Biochemist: A tryptophan on one of the target's helices stands out at this site. The target is ribosomal RNA large subunit methyltransferase A from Lactobacillaceae, possibly just one domain of it, and the design is a 67-residue minibinder.

The target sequence is: MKKIEKGTHFVTEHLDMFRCTVDGEPYDHVEGNSLVCAHNHRLDINKKGTLYFLNHAVNTEYDDAMLAARRRVLTAGLFDGIVDAVNEALPTTAQRIMDVGTGEGTPFARLLAKRGNIDTGIGFDISKAGVNLATQLETDAFFAVADLANLPFNDDSFDSIVEFFSPSAYEEFKRVLAPEGTLVKVVPASGYLHELREMLYPVDSPNHTYSNQKVVDRFMENYPTATQKEISYQWPIPADLYVDLLHMTPLHWGARPEAQAAAEATPLPAVTVNVVVLTVKQ

The starting binder is: MSLEEIIEELIEQIKKQHNEDSIEIIEELLEESEEKGDSDEEVLNKIVDILFDVDGIFPIYNIFKKR

Computed backbone of the complex, before any changes:
């Protein structure tokens, strides 16, 4: 089945989940490969089987090499322990799941597969380049380019929301998440990639250590009944992926050029994946 | 590009996400940095940790390359 046919099938089956970002109205019907709202705004499903919901130009400059490095590292399992923990936090019944800031899509695709493909999954990101890579994955998930601040989804359309290191928009989440719905957010903990951080930022740098306190406090202000579960595991770094791992992280991007070069010349055998999983039922 | 120009472009791009977390975090960072008299490098380092929290903002990577 061609990607456009798969995408059109998904949207036709789940049209009641989508709304027009021009006027906020639900879509009325599908005509060929186009969504049509009650006010005759049309949105075409593209040849990659996705939708572009942005109403204005967004600077989407991207580096294909960085995205490819991320795909290789995530495919090798860097986040698989996180995917396990997110699955444990979700209901075991079939869910309509939204993945916020899905990026290149690997963690979400693996989550859906681990759950036996019982769910209806939609992943979105503001990055067209990331979404384009997500469409290459073997998954039944639907991917879209969308703005977190104006989600193209109807009220109460999702049973669960997942965030793999992605930002929150609490008013939009309250709108699209059904009553009694589940929100799961992953944030770094103090040990997350600490081996890379310690190598890239000297002991006298404030960036030598990390605290997620501000992010966790903000989440708890919005969801006081949320629970927290910290997980930690070592990930052996495949030798041919070490430089890819450096290139995919903001730690490397922001380091001084001499620290970048030194880190690339000093391969590590493993890194720590250390995160907090925040879970709340709405 | 100067470090100051890179920081301004990073802040602009983060704010374009139009969400409560990003806007509030950036505004707090700017207020704290003004009060402490932070250098441009100190501001950049704080931005790195904001991006570390939100791993996967792809359009921002190219701004760092202009350094």
């Amino acid at each position: 089945m061609k990607k456009i046919e798969k995408g059109t099938h998904f949207v036709t089956e789940h049209l009641d989940m989508f709304r027009c970002t021009v006027d906020g109205e639900p879509y009325d019907h599908v005509e060929g490969n186009s969504l049509v709202c009650a006010h005759n705004h049309r949105l075409d499903i593209n040849k990659k089987g996705t939708l572009y919901f942005l109403n204005h130009a967004v600077n989407t400059e991207y580096d294909d090499a960085m995205l490819a490095a991320r795909r290789r590292v995530l495919t090798a399992g860097l986040f698989d322990g996180i995917v396990d923990a997110v699955n444990e936090a979700l209901p075991t019944t079939a869910q309509r799941i939204m993945d916020v800031g899905t990026g290149e899509g690997t963690p979400f695709a693996r989550l859906l597969a681990k759950r036996g493909n019982i769910d209806t999954g939609i992943g979105f990101d503001i990055s067209k380049a990331g979404v384009n890579l997500a469409t290459q994955l073997e998954t039944d998930a639907f991917f879209a380019v969308a703005d977190l601040a104006n989600l193209p989804f109807n009220d109460d359309s999702f049973d669960s929301i997942v965030e793999f290191f992605s930002p929150s928009a609490y008013e939009e989440f309250k709108r699209v998440l059904a009553p009694e719905g589940t929100l799961v957010k992953v944030v770094p903990a103090s040990g997350y990639l600490h081996e890379l951080r310690e190598m890239l930022y000297p002991v006298d740098s404030p960036n030598h250590t990390y605290s997620n306190q501000k992010v966790v406090d903000r989440f708890m202000e919005n969801y006081p009944t949320a629970t927290q579960k910290e997980i930690s595991y070592q990930w052996p770094i495949p030798a041919d992926l070490y430089v890819d791992l450096l290139h995919m992280t903001p730690l490397h991007w922001g380091a001084r050029p001499e620290a970048q070069a030194a880190a690339e010349a000093t391969p590590l055998p493993a890194v720590t994946v250390n995160v907090v999983v925040l879970t709340v039922k709405q | 590009m100067s470090l100051e120009e890179i920081i301004e472009e990073l802040i602009e791009q983060i704010k374009k996400q139009h969400n409560e977390d990003s806007i509030e975090i950036i505004e707090e960072l700017l207020e704290e940095s003004e009060e402490k008299g932070d250098s441009d490098e100190e501001v950049l380092n704080k931005i790195v940790d904001i991006l570390f929290d939100v791993d996967g903002i792809f359009p921002i990577y190219n701004i760092f390359k202009k350094r």

How do they meet?

Structural biologist: Every structure and binding effect here is computed, and however believable, none is measured. That tryptophan, Trp253, lies against the binder's Tyr61 and Phe64. The binder's Phe52 sits among the target's Pro188, Tyr192, Tyr210 and Leu251, while acidic binder residues pair with target lysines and arginines.

Biochemist: What happens with asparagine in place of the binder's Gly56 and leucine in place of Phe64?

Structural biologist: Gly56, in a loop, grazes the target's Asp125, and Phe64, in helix 4, rests on its Trp253 and Gly254. The pair is predicted to be harmful, so the starting design stays. Asn56 only brushes the target's Ile126, and Leu64 keeps Trp253 but loses Gly254. Losing the broad ring may be the cost, though this mutant cannot separate the mutations.

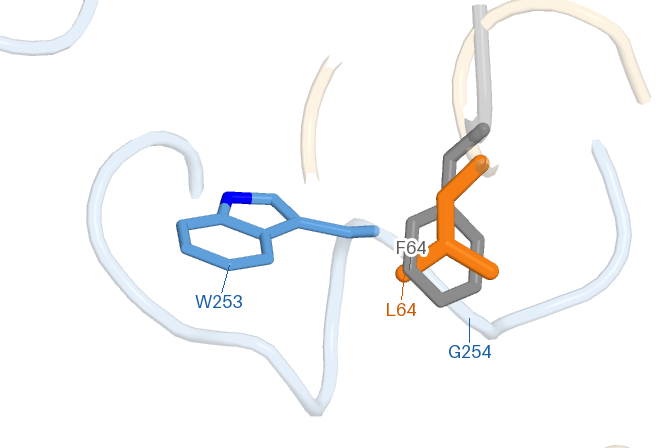
Leucine in place of Phe64, with the old side chain gray, the new one orange, and the target's Trp253 and Gly254 blue. The close-ups each come from a single predicted structure, whose polar contacts are dashed; the discussion ignores those that don't recur across predictions.

Biochemist: And serine in place of the binder's Asp55?

Structural biologist: This loop aspartate forms a salt bridge with the target's Arg70 and lies against its Phe165, sharing a backbone hydrogen bond. Computed binding hardly moves, and the mutation is not kept. Serine only skims both partners, so those contacts seem dispensable.

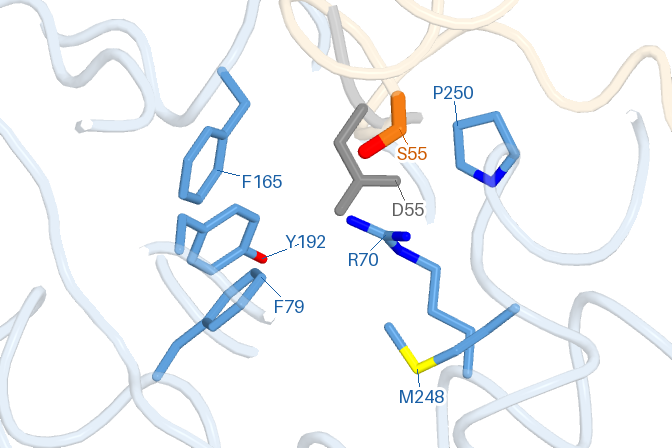
Serine in place of Asp55, near the target's Arg70, Phe165 and Tyr192.

Biochemist: What about glycine in place of the binder's Phe58?

Structural biologist: From the same loop, that ring contacts the target's Met66, Leu67, Arg70, Gly103 and Ser127. Removing it is predicted to be harmless, but with no gain, Phe58 stays. Glycine makes only glancing contact with the target's Tyr62 and Met66. Apparently a side chain can touch a lot while contributing little.

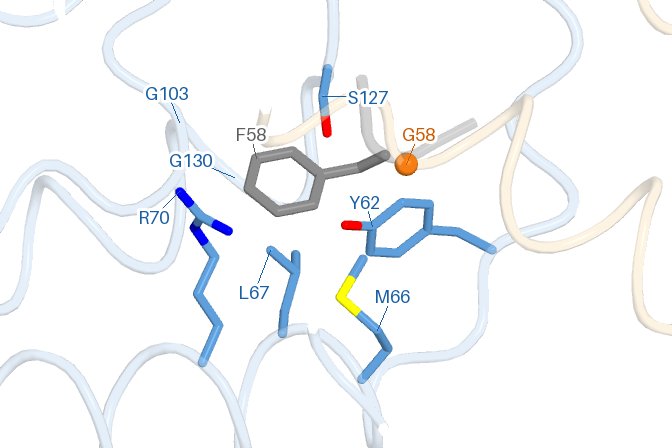
Glycine in place of Phe58, with the target's Tyr62, Met66, Leu67 and Arg70.

Biochemist: How does aspartate in place of the binder's Ser22 fare?

Structural biologist: Ser22, in helix 2, just reaches the target's Pro167. Expected affinity is about the same, and serine remains. Aspartate is equally peripheral, probably because its charge finds no partner.

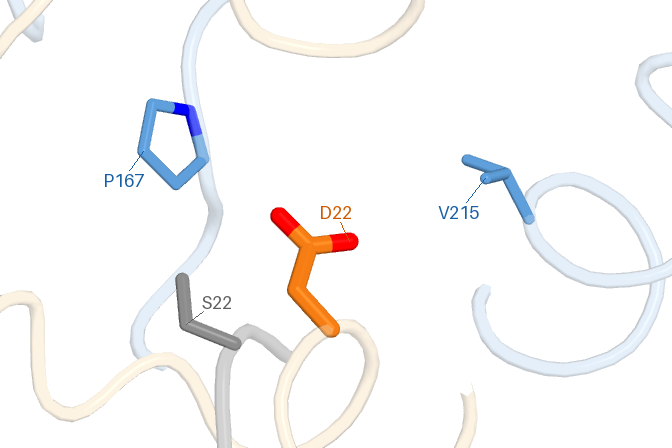
Aspartate in place of Ser22, near the target's Pro167 and Val215.

Biochemist: And phenylalanine in place of the binder's Val54?

Structural biologist: Val54, in helix 3, sits against the target's Ser166 and Pro167. The modelled interface improves, making this the best design so far. Phe54 keeps Pro167 and reaches the target's Val215, while the binder's Asp21 also settles against Pro167. The larger ring plausibly spans nonpolar surfaces that valine is too short to connect.

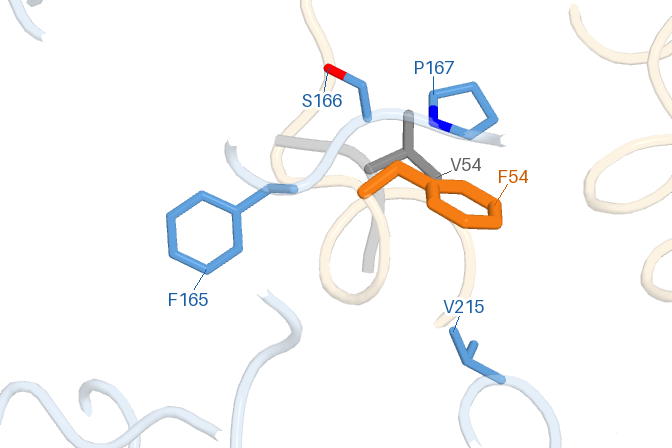
Phenylalanine in place of Val54, among the target's Ser166, Pro167 and Val215.

Biochemist: With Phe54 carried forward, what does tryptophan in place of the binder's Leu51 do?

Structural biologist: Leu51, also in helix 3, leans on the target's Pro250. Computed binding goes down, so leucine stays. Tryptophan finds no partner beyond Pro250, and the binder's Val48 and Asn19 lose the target's Leu251 and Leu148, respectively. Despite some new contacts elsewhere, the bulk may disturb how the binder seats.

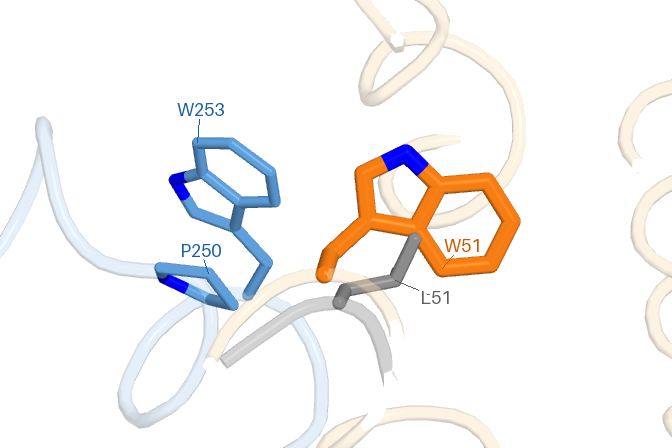
Tryptophan in place of Leu51, beside the target's Pro250 and Trp253.

Biochemist: And next door, tryptophan in place of Phe52?

Structural biologist: Phe52 nestles among the target's Pro188, Tyr192, Tyr210 and Leu251. This mutation is expected to reduce affinity and is dropped. Tryptophan adds the target's Leu193 and Pro250, but the binder's Asp21 loses its hydrogen bond to the target's Tyr170 and some packing. Accommodating the bigger ring may come at the expense of fit elsewhere.

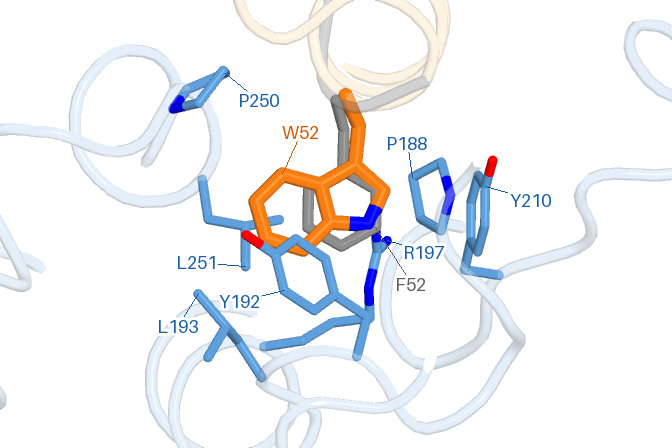
Tryptophan in place of Phe52, among the target's Pro188, Tyr192, Tyr210 and Leu251.

Biochemist: What about histidine in place of the binder's Asn19?

Structural biologist: That loop residue touches the target's Leu148 and Pro167. Predicted binding holds steady, and asparagine is retained. Histidine keeps only Leu148, suggesting some tolerance here.

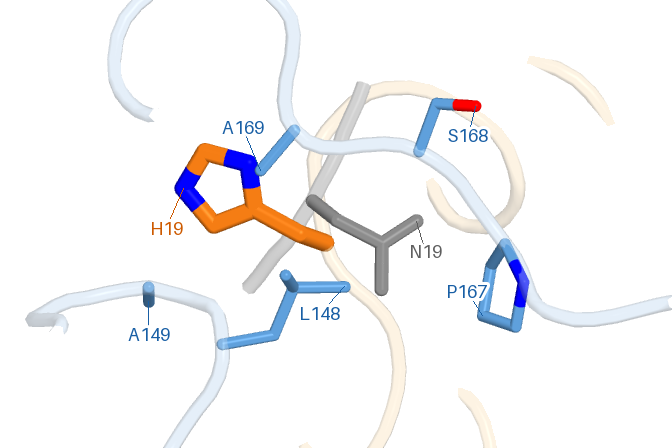
Histidine in place of Asn19, near the target's Leu148 and Pro167.

Biochemist: Suppose the binder has arginine in place of Phe52 and leucine in place of Phe58.

Structural biologist: Phe52 occupies its largely nonpolar pocket, and Phe58 now lies on the target's Pro167. The modelled interface deteriorates sharply, and neither mutation is kept. Arg52 loses the target's Pro188 and brings positive charge close to its Arg197, while Leu58 meets its Tyr62. Repulsion and the cost of burying a charge are likely culprits, since position 58 tolerates glycine in the starting design, but arginine is not tested alone.

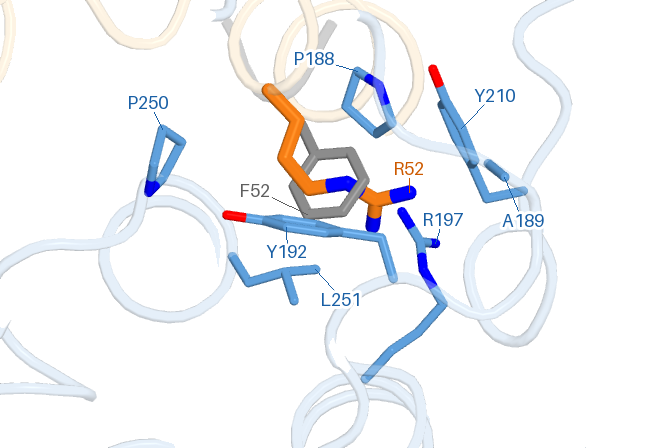
Arginine in place of Phe52, with the target's Tyr192, Arg197, Tyr210 and Leu251.

Biochemist: And tyrosine in place of the binder's Lys46?

Structural biologist: Lys46, in helix 3, scarcely reaches the target's Asn207. The mutation is predicted to be harmless but is not adopted. Tyrosine makes no lasting target contact, which probably explains the indifference.

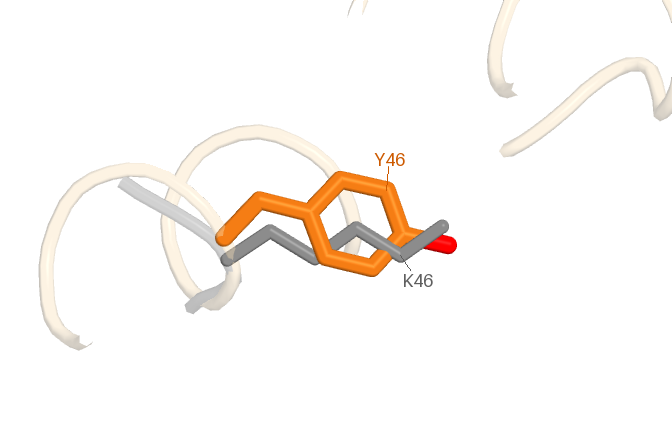
Tyrosine in place of Lys46, with no target residue close enough to draw.

Biochemist: What comes of leucine in place of the binder's Asn45?

Structural biologist: Asn45, on the same helix, contacts the target's Asn207 and hydrogen-bonds to it through the backbone. Leucine is predicted to improve binding and joins Phe54 in the best design so far. The backbone bond survives, and the side chain now reaches the target's Tyr201. The binder's Asp49 also gains a hydrogen bond to Asn207. A nonpolar side chain likely suits the tyrosine ring better than an amide does.

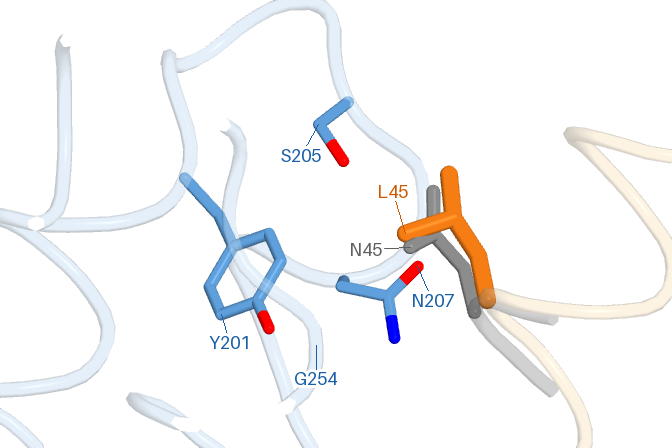
Leucine in place of Asn45, beside the target's Tyr201 and Asn207.

Biochemist: On that background, how does tryptophan in place of the binder's Phe52 behave?

Structural biologist: Here Phe52 touches the target's Tyr192, Arg197, Tyr210 and Leu251. Computed binding goes down steeply, so phenylalanine stays. Tryptophan picks up the target's Pro188, Leu193 and Pro250 but leaves Arg197, and the binder's Asp55 loses its hydrogen bond and packing with Tyr192. Again the larger ring seems to unsettle other contacts.

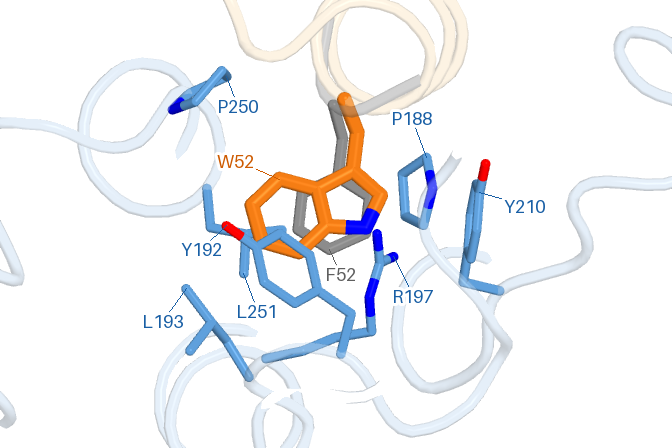
Tryptophan in place of Phe52, with the target's Tyr192, Leu193, Arg197 and Pro250.

Biochemist: What about leucine in place of the binder's Ile25, with methionine in place of Asp49?

Structural biologist: Ile25, in helix 2, grazes the target's Val215 and Arg218. Asp49, in helix 3, pairs with its Arg197 and hydrogen-bonds to its Asn207. Expected affinity is essentially unchanged, and both mutations are left behind. Leu25 meets the target's Lys214, while Met49 rests on Asn207 without the salt bridge. Either that bridge matters little or new contacts offset its loss.

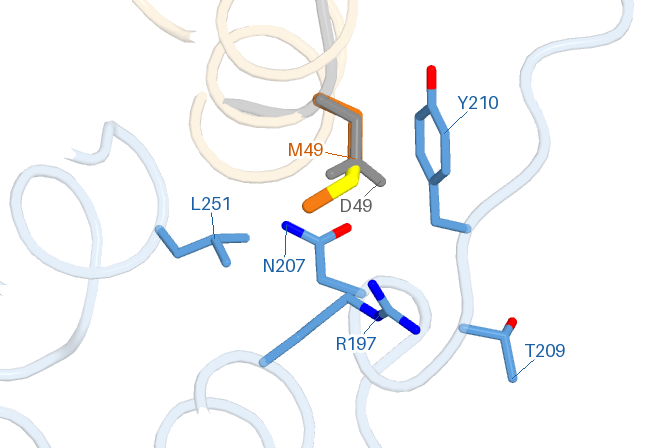
Methionine in place of Asp49, near the target's Arg197 and Asn207.

Biochemist: And tyrosine in place of the binder's Leu44, with alanine in place of Leu51?

Structural biologist: Both are in helix 3, where Leu44 has no stable target contact and Leu51 touches the target's Pro250. Together the mutations are expected to enhance affinity, and both enter the best design so far. Tyr44 lies on the target's Gly254 and hydrogen-bonds to its backbone, while Ala51 still reaches Pro250. The binder's Glu20 and Asp21 also gain hydrogen bonds to the target backbone at Glu171 and Ser168. Tyrosine may add an anchor and alanine may ease the fit, but neither can be credited alone.

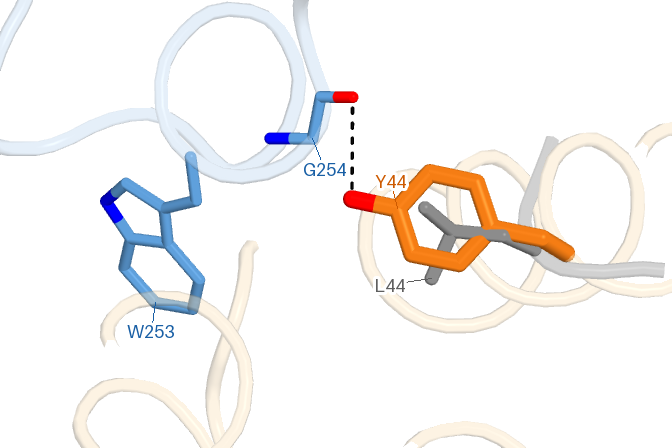
Tyrosine in place of Leu44, beside the target's Trp253 and Gly254.

Biochemist: From there, what does valine in place of the binder's Phe64 do?

Structural biologist: Phe64 still covers the target's Trp253 and Gly254. Valine is predicted to impair binding severely and is discarded. It retains Trp253 but loses Gly254. A short, branched side chain probably cannot cover this surface, and valine is also less suited to helices.

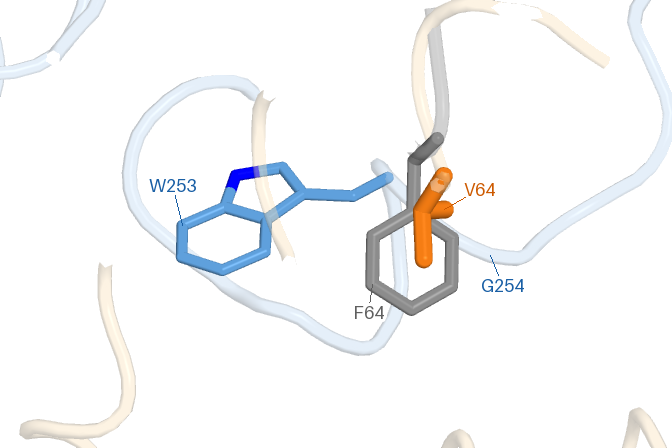
Valine in place of Phe64, next to the target's Trp253 and Gly254.

Biochemist: And leucine in place of Phe64, by itself?

Structural biologist: The ring starts on those same target residues. The modelled interface deteriorates, though less than with valine, and Phe64 stays. Leucine likewise touches only Trp253. Its greater length may recover part of the packing, and the result suggests it contributes to the earlier predicted loss alongside Asn56.

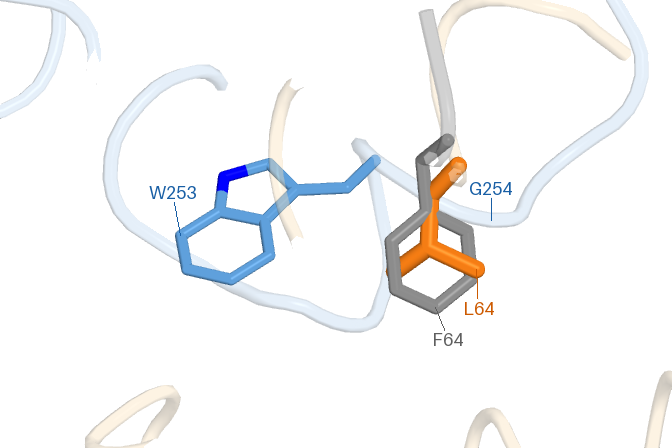
Leucine in place of Phe64, with the target's Trp253 and Gly254.

Biochemist: Which design comes out best overall?

Structural biologist: The one with tyrosine in place of Leu44, leucine in place of Asn45, alanine in place of Leu51 and phenylalanine in place of Val54. Its computed binding is far better than the starting design's, and its interface is predicted with confidence.

Its sequence is: MSLEEIIEELIEQIKKQHNEDSIEIIEELLEESEEKGDSDEEVYLKIVDIAFDFDGIFPIYNIFKKR

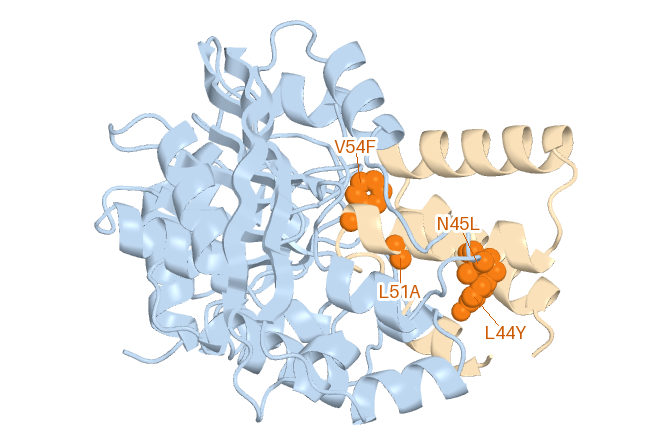
The whole final complex, with the target pale blue, the binder pale orange, and side chains that differ from the start as orange spheres.

Biochemist: So what does this target want from a binder?

Structural biologist: The predictions favor phenylalanine at binder position 52, in the pocket lined by the target's Tyr192, Tyr210 and Leu251, and at 64, across its Trp253 and Gly254. They also favor an aromatic ring at 54 by the target's Pro167, a nonpolar side chain at 45 by its Tyr201, and tyrosine at 44 combined with a small residue at 51.

Around these, binder acids face the target's Lys185, Lys214, Arg218 and Arg256, though no mutant tests those pairings directly. Binder positions 19, 22, 46, 55 and 58, and 25 with 49, tolerate change without predicted gain. The predictions argue against tryptophan at 51 or 52, smaller aliphatic residues at 64, and probably positive charge at 52, beside the target's Arg197.